# Nanobody design against a Halobiforma halobacterial output domain-containing protein

The target is a halobacterial output domain-containing protein from Halobiforma.

Target sequence: MVTNDCDRSPDEPLLRTERRESESILQTLVRAIAAAEGVPAAELEALYESVDAGALAELLEHADRRGTEVRVGFTVGEYDVVASLEETMTVHVYDGQ

Starting nanobody, numbered sequentially along the chain: QVQLVESGGGLVQPGGSLRLSCAASGFTDSIRAFAWFRQAPGKEREGVSWLAVDDDITTYVDSVKDRFTISRHNANNTVYLQMNMLKPEDTAIYYCAARTGGGNIRRPENYDYWGQGTQVTVSS

This is the structural model for those sequences.
């Protein structure tokens, strides 16, 4: 008999998205987090202040230009975010608590 | 004045398909997210699918992934749930929900507006 504890598996993301051809890495990160919060990207200004998203995006852009596969995890507000750079960029947003 | 009206429920055999619709009207603020929830007899209400309106990003509970698709018609605030490969465990009352505020998209307490529900029954 399975309990309701299995319904909140920690490895199930709130959402997943892939980088669009027209997006920068930063734009992809912002879009994913905004979607998890259900708000426009412009309303995420406070979350940017808690994480240096620009520096993270520059690190990922550097890895992308070298063709290096990379996976980076970080916390923004109540979310844990994992960005993976392989053939395409994928962002998973998790409930951090 | 604010209304969410579901339609499209019914009885279907296992393996069949249904398409649920949810028409939103009377909103004065922009809707920021839609969701489908369901409640089976004797069980707690659970989330099924969510759609963030600004970028049309969708997400699903694992049990319906690859079988259900949430979508939206841009012009008329109607959201759909296409349900394919239906199983008896999908039997439930399905509720449309919407919100104009923010917060974790999956949490039902962040949804201010709810439809009355439509019954989906999957049986031989």
């Amino acid at each position: 008999m399975v309990t309701n504890d299995c319904d909140r598996s920690p490895d199930e993301p709130l959402l997943r998205t892939e980088r669009r051809e027209s997006e920068s890495i930063l734009q992809t990160l912002v879009r994913a987090i905004a979607a998890a919060e259900g708000v426009p990207a412009a309303e995420l200004e406070a979350l940017y202040e808690s994480v240096d998203a620009g520096a993270l995006a520059e690190l990922l852009e550097h890895a992308d230009r070298r063709g290096t596969e990379v996976r980076v995890g970080f916390t923004v507000g109540e979310y844990d975010v994992v960005a993976s750079l392989e053939e395409t960029m994928t962002v998973h947003v998790y409930d951090g608590q | 004045q604010v209304q969410l009206v579901e339609s499209g429920g019914g009885l279907v055999q296992p393996g069949g398909s249904l398409r649920l619709s949810c028409a939103a009207s009377g909103f004065t603020d922009s809707i920021r997210a839609f969701a489908w929830f369901r409640q089976a007899p004797g069980k707690e209400r659970e989330g099924v699918s969510w759609l963030a309106v600004d970028d049309d990003i969708t997400t699903y509970v694992d049990s319906v992934k690859d079988r259900f698709t949430i979508s939206r018609h841009n012009a008329n605030n109607t959201v759909y749930l296409q349900m394919n490969m239906l199983k008896p465990e999908d039997t439930a009352i399905y509720y449309c929900a919407a919100r104009t505020g923010g917060g974790n998209i999956r949490r039902p307490e962040n949804y201010d507006y709810w439809g009355q529900g439509t019954q989906v029954t999957v049986s031989s």

No binding measurements enter this account; every structure and outcome is a computed prediction.

## CDR3 and the target's Leu14, Glu37 and Asp95

Trial 1 makes the edit N104L, which is predicted to underperform the starting design by a wide margin. In CDR3, the binder's Asn104 rests against the target's Leu14 and hydrogen-bonds to its Asp95. The leucine variant yields no reliable pose. Leucine is similar in size but lacks the amide, so losing the polar contact is a plausible cause.

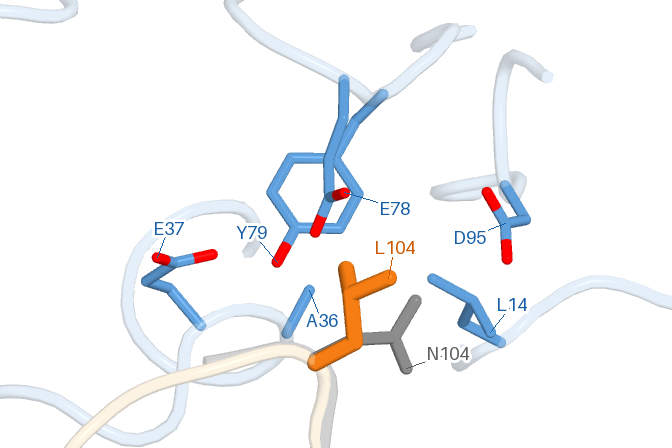
N104L laid onto the earlier design's pose near target Leu14 and Asp95, with the old side chain gray, the new one orange and target residues blue. Each close-up shows one of several predicted models, with close polar atoms joined by dashes; the text follows the consensus of the predictions, so the two can differ.

With R99K in trial 2, the complex is predicted to form more readily. Both arginine and lysine at this CDR3 position hydrogen-bond to the backbone of the target's Glu37. Lysine offers the same charge on a slimmer tip, but the contacts do not explain the gain. This variant becomes the working design, the base for further edits.

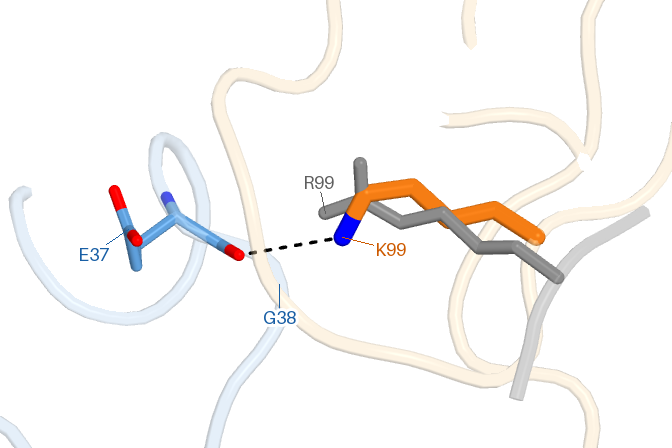
R99K beside target Glu37 and Gly38.

In trial 3, the computed affinity of the R107K variant is on par with the working design. The binder's Arg107 forms salt bridges with the target's Glu78 and Asp95, whereas the shorter lysine only grazes them. Keeping a positive charge near this acidic pair may be enough. The edit is not carried forward.

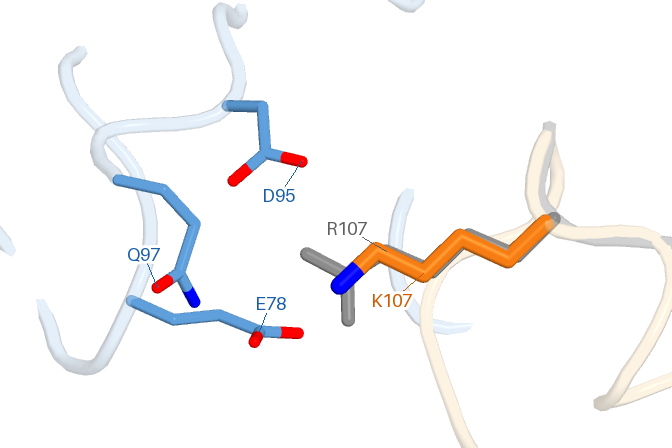
R107K with target Glu78, Asp95 and Gln97.

With N104H in trial 4, predicted binding appears diminished. No dependable pose emerges to replace asparagine's contacts with the target's Leu14 and Asp95. Histidine can form hydrogen bonds, but its ring is bulkier and points its donors differently, which suggests that polarity alone is insufficient. Asn104 stays.

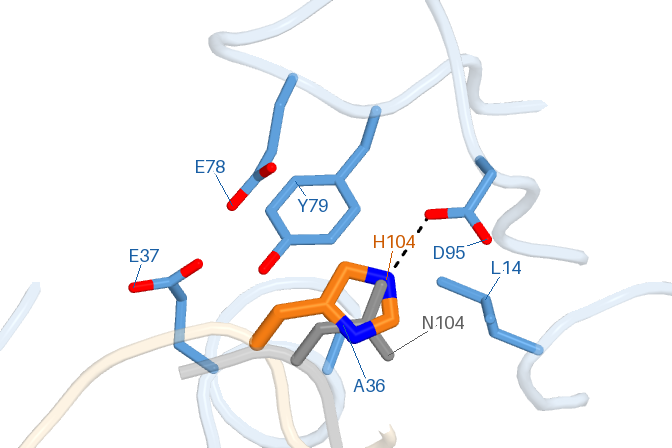
N104H among target Leu14, Glu78, Tyr79 and Asp95.

The K99N variant of trial 5 is expected to bind far less strongly. The binder's Lys99 reaches the backbone of the target's Glu37, while the asparagine variant cannot be placed with confidence. Since arginine also makes that bond, the position seems to call for length, positive charge or both. Lys99 is retained.

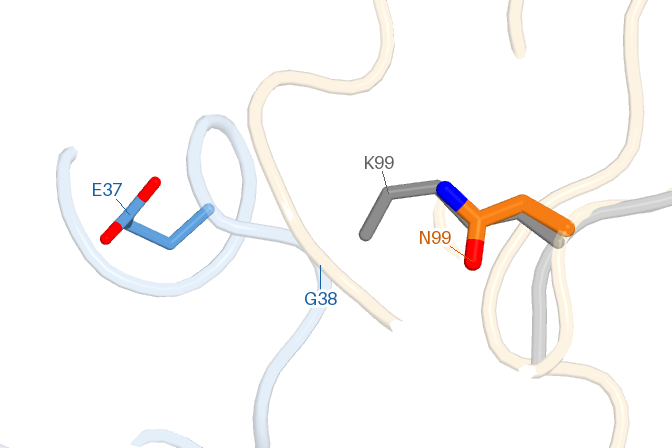
K99N near target Glu37 and Gly38.

## The loops around the target's helix

Trial 6 combines D55G and I105V, and the variant is predicted to bind the target worse. In CDR2, Asp55 lies against the target's Arg31 and bonds through its backbone to Arg20. In CDR3, Ile105 touches the target's Ala36 and pairs backbones with it. Both edits remove side-chain bulk, but the resulting pose is uncertain and their effects cannot be separated. Neither is kept.

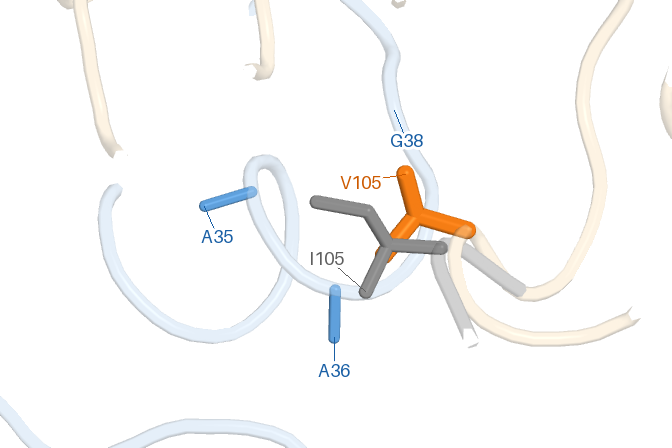
I105V beside target Ala35, Ala36 and Gly38.

Trial 7 introduces N104R, which falls far below the working design in the prediction. A positive charge might seem a good partner for the target's Asp95, yet the variant has no trustworthy pose. Arginine is probably too long for the spot where asparagine meets both Asp95 and the target's Leu14. The edit is dropped.

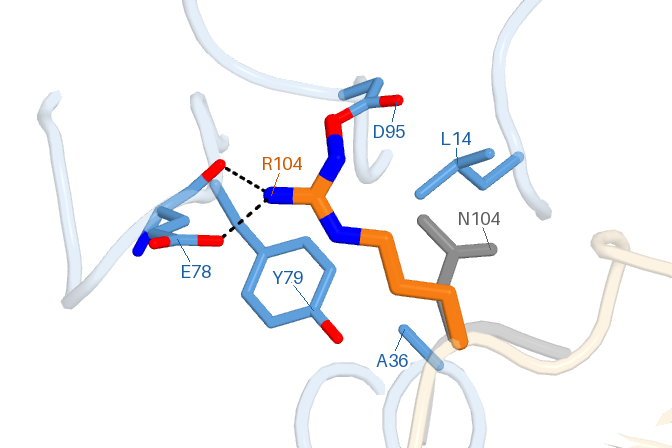
N104R with target Leu14, Glu78 and Asp95.

With R32G and K99R together in trial 8, the modelled complex forms more readily. In CDR1, Arg32 lies against the target's Gly38 and Pro40; glycine only brushes Gly38. The restored Arg99 keeps the bond to the target's Glu37 backbone. Meanwhile, the binder's Asp55 gains contact with the target's Ala34 and Ala35, including a hydrogen bond to the Ala35 backbone.

This variant differs from the starting design only by R32G, so the advance over the start belongs to that edit. Removing the long side chain may let CDR2 settle closer to the helix. Both edits pass into the working design.

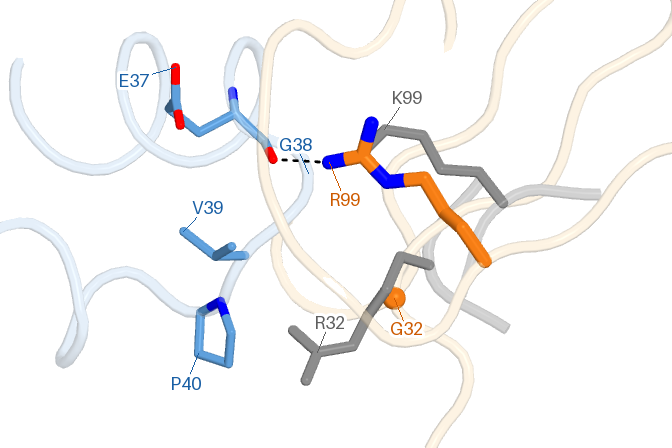
R32G and K99R near target Glu37, Gly38, Val39 and Pro40.

In trial 9, D55E improves the computed affinity over the working design. Glutamate keeps aspartate's packing against the target's Arg31, Ala34 and Ala35, and exchanges the bond to Ala35 for bonds from its own backbone to the target's Arg20 and Arg31. The extra methylene may seat the loop better while keeping an acid near these arginines.

The binder's Asp54 also leaves the target's Pro40. Its Arg99 and Gly103 each lose a hydrogen bond to the target's Glu37, although the Gly103 and Glu37 backbones remain paired. D55E is carried forward.

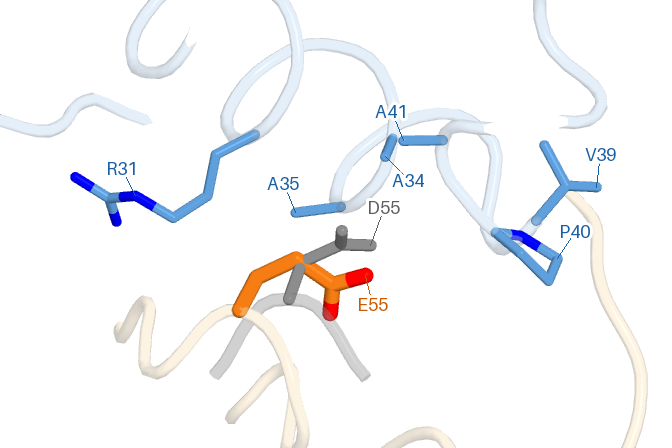
D55E against target Arg31, Ala34 and Ala35.

With D54A in trial 10, binding appears reduced in the prediction. The binder's Asp54 has no steady target contact, while alanine rests on the target's Pro40. The binder's Arg99 and Gly103 regain their bonds to the target's Glu37, and Glu55 gains one to the target's Ala41 backbone but loses its own backbone bond to Arg31. That loss may outweigh the additions, or the aspartate may help shape the loop. Asp54 stays.

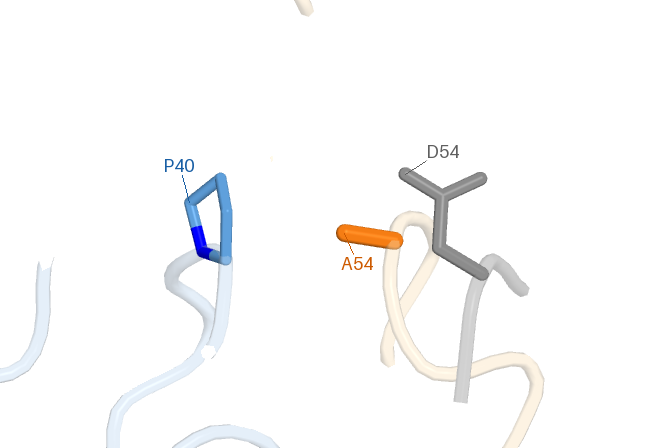
D54A beside target Pro40.

Trial 11 returns to N104L, now on the current working design, and the variant is expected to bind much less strongly. Again no reliable pose replaces asparagine's contacts with the target's Leu14 and Asp95. The changes in CDR1 and CDR2 apparently do not relieve the need for this amide, and the edit is discarded.

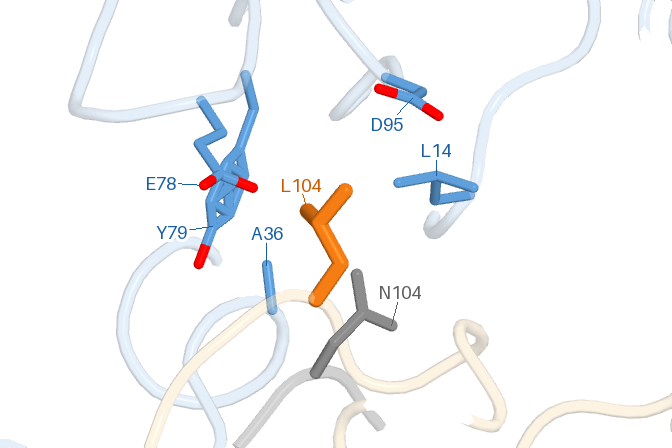
N104L with target Leu14, Tyr79 and Asp95.

Trial 12 tests E55Y, and the variant is modelled as a worse binder. Tyrosine keeps the backbone bond to the target's Arg20 and still leans on Arg31, but loses the bond to Arg31 and the packing on Ala34 and Ala35. The binder's Ile57 also comes away from the target's Leu15 and Thr17. Added contacts from the binder's Asp54 and Arg99 do not compensate. The ring probably unseats CDR2, and Glu55 remains.

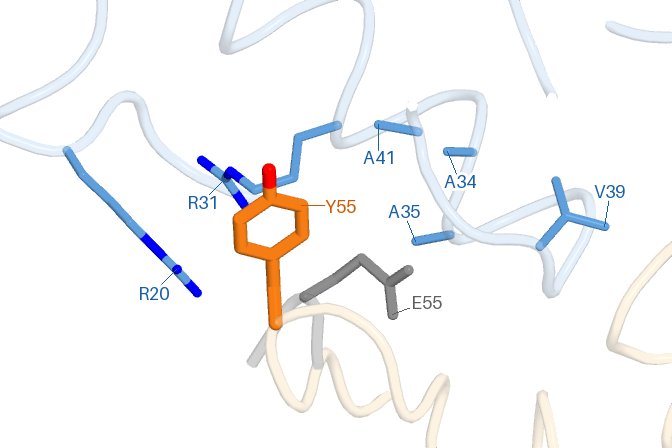
E55Y near target Arg20, Arg31, Ala34 and Ala35.

## CDR1 and the CDR2 and CDR3 contact surfaces

Trial 13 pairs I31V with F34Y, and the variant is predicted to match the working design. Neither of these binder CDR1 positions touches the target steadily, before or after. Such conservative changes away from the contact surface would be expected to matter little, and neither is adopted.

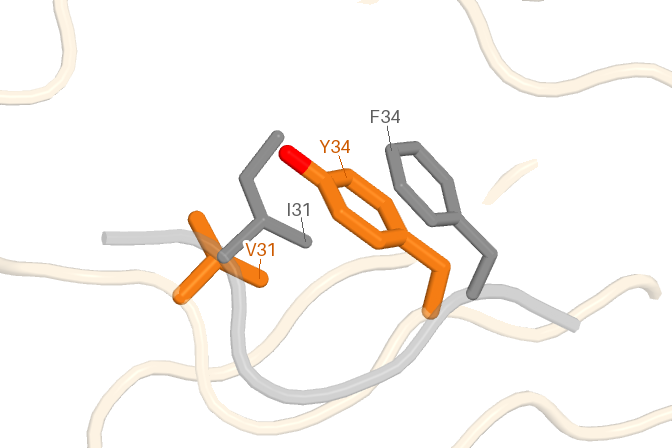
I31V and F34Y, with no target residue close enough to draw.

With D56Y and I105L in trial 14, the complex is predicted to form far less readily. The binder's Asp56 has a salt bridge to the target's Arg20, which tyrosine scarcely reaches. Leu105 preserves the backbone pairing with the target's Ala36 and adds packing there. Other contacts shift, including loss of the Glu55 bond to the target's Arg31. The missing salt bridge is a plausible cause, but neither edit is tested alone, and both are dropped.

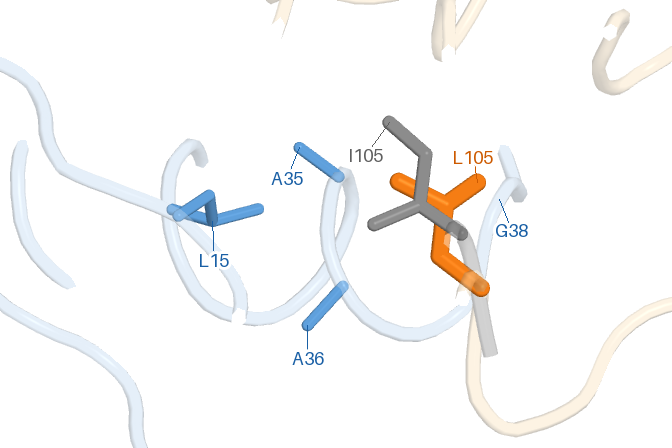
I105L with target Leu15, Ala35 and Ala36.

In trial 15, G103D sharply lowers the computed affinity relative to the working design. The binder's Gly103 pairs backbones with the target's Glu37, and the aspartate variant has no convincing pose. A side chain may crowd this close approach, restrict the CDR3 backbone or be repelled by Glu37. Gly103 is kept.

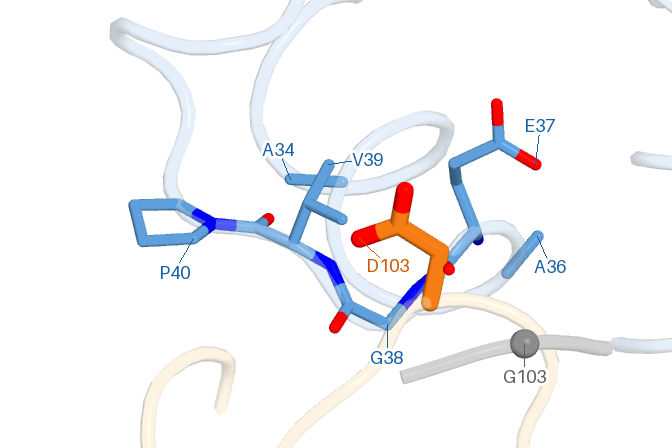
G103D laid onto the earlier design's pose near target Ala36, Glu37 and Gly38.

With G32N and E55H in trial 16, modelled binding appears weakened. The binder's Gly32 has no steady contact, and asparagine only skims the target's Gly38, Val39 and Pro40. His55 keeps glutamate's packing, extends it to the target's Pro40 and Ala41, and bonds to the Val39 backbone, but loses the bond to Arg31. That loss echoes D54A and E55Y, though the two edits here cannot be disentangled. Neither is retained.

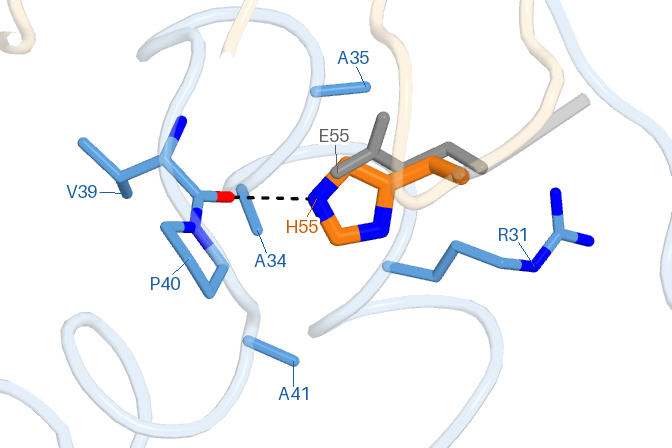
E55H among target Arg31, Ala34, Ala35, Val39, Pro40 and Ala41.

The I105Y variant of trial 17 is expected to bind far less strongly. Tyrosine keeps isoleucine's backbone pairing with the target's Ala36 and adds contact with Leu15. However, the binder's Thr59 loses its hydrogen bond and packing with the target's Leu14, and framework Asp62 no longer rests against the target's Glu12. The large ring seems to push this part of the binder off the target's strand, so Ile105 stays.

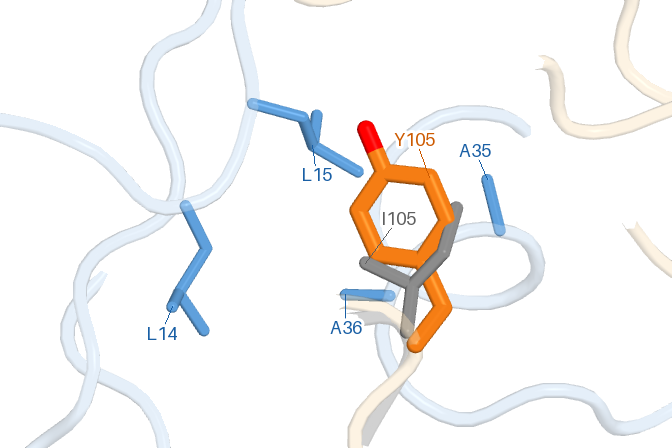
I105Y with target Leu14, Leu15, Ala35 and Ala36.

Trial 18 tries N104F, and the variant is predicted to bind the target much worse. Phenylalanine could in principle pack against the target's Leu14, but it is bulky and cannot replace asparagine's bond to Asp95. No credible pose results, consistent with a site that needs a compact polar group. The edit is not kept.

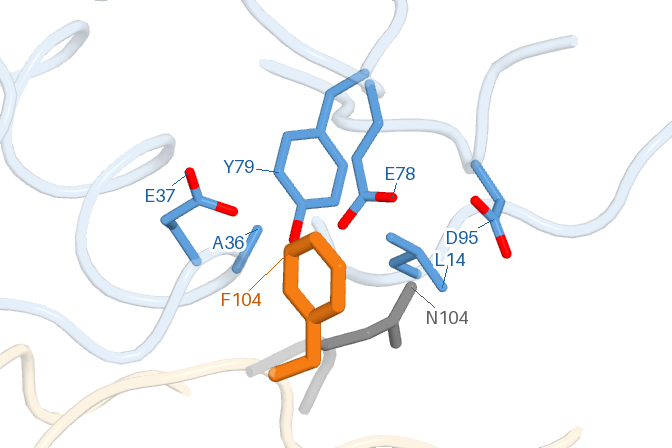
N104F laid onto the earlier design's pose near target Leu14, Tyr79 and Asp95.

Trial 19 makes the edit G101Q, which is predicted to perform about as well as the working design. Glycine and glutamine alike make only glancing contact with the target's Gly38. This CDR3 position appears to have room for a side chain without profiting from it, and the working design is unchanged.

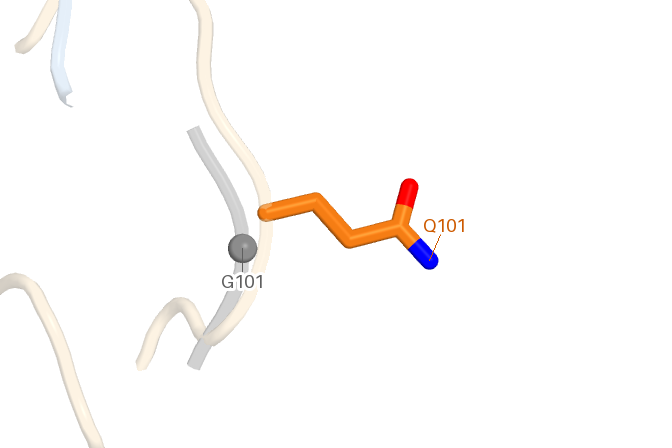
G101Q, with no target residue close enough to draw.

## The whole interface

The best design overall comes from trial 9 and differs from the start by R32G and D55E. It is predicted to bind far better than the starting nanobody, with moderate confidence in the modelled interface.

Final sequence: QVQLVESGGGLVQPGGSLRLSCAASGFTDSIGAFAWFRQAPGKEREGVSWLAVDEDITTYVDSVKDRFTISRHNANNTVYLQMNMLKPEDTAIYYCAARTGGGNIRRPENYDYWGQGTQVTVSS

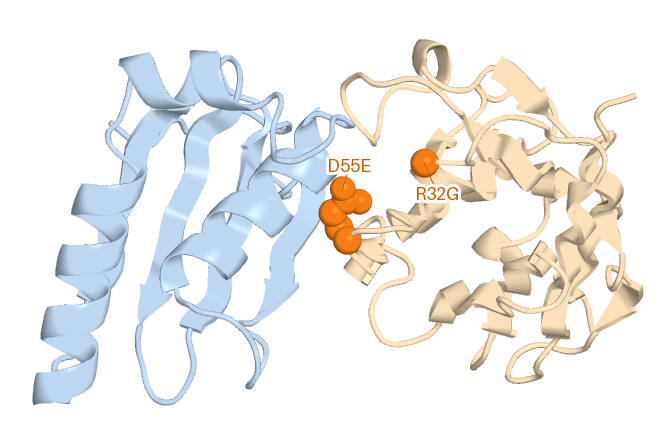
The final complex, with the target pale blue, the binder pale orange and side chains that differ from the start as orange spheres.

The predictions favor a binder whose CDR2 lies closely along the target's helix at Arg31, Ala34 and Ala35. Glutamate is the best residue tried at binder position 55, and glycine is preferred over arginine at 32. Asp56 supplies a salt bridge to the target's Arg20, and Asp54 is worth keeping despite having no steady contact. The binder's Ala52, Ile57 and Thr59, never varied, extend the packing from the helix to the target's strand at Leu14, Leu15 and Thr17.

In CDR3, the predictions favor glycine at 103 and isoleucine at 105, whose backbones pair with the target's Glu37 and Ala36. Position 104 is the most clearly selective, wanting asparagine's small amide between the target's Leu14 and Asp95. Arginine or lysine suits 99 and 107, while the untested Arg106 bridges to the target's Glu12 and bonds to the Pro13 and Leu14 backbone.

The predictions argue against aromatic rings at binder positions 55, 104 and 105, leucine or arginine at 104, aspartate at 103 and a short neutral side chain at 99. Added contacts are a poor guide by themselves, since several variants gain some while losing ground in predicted binding.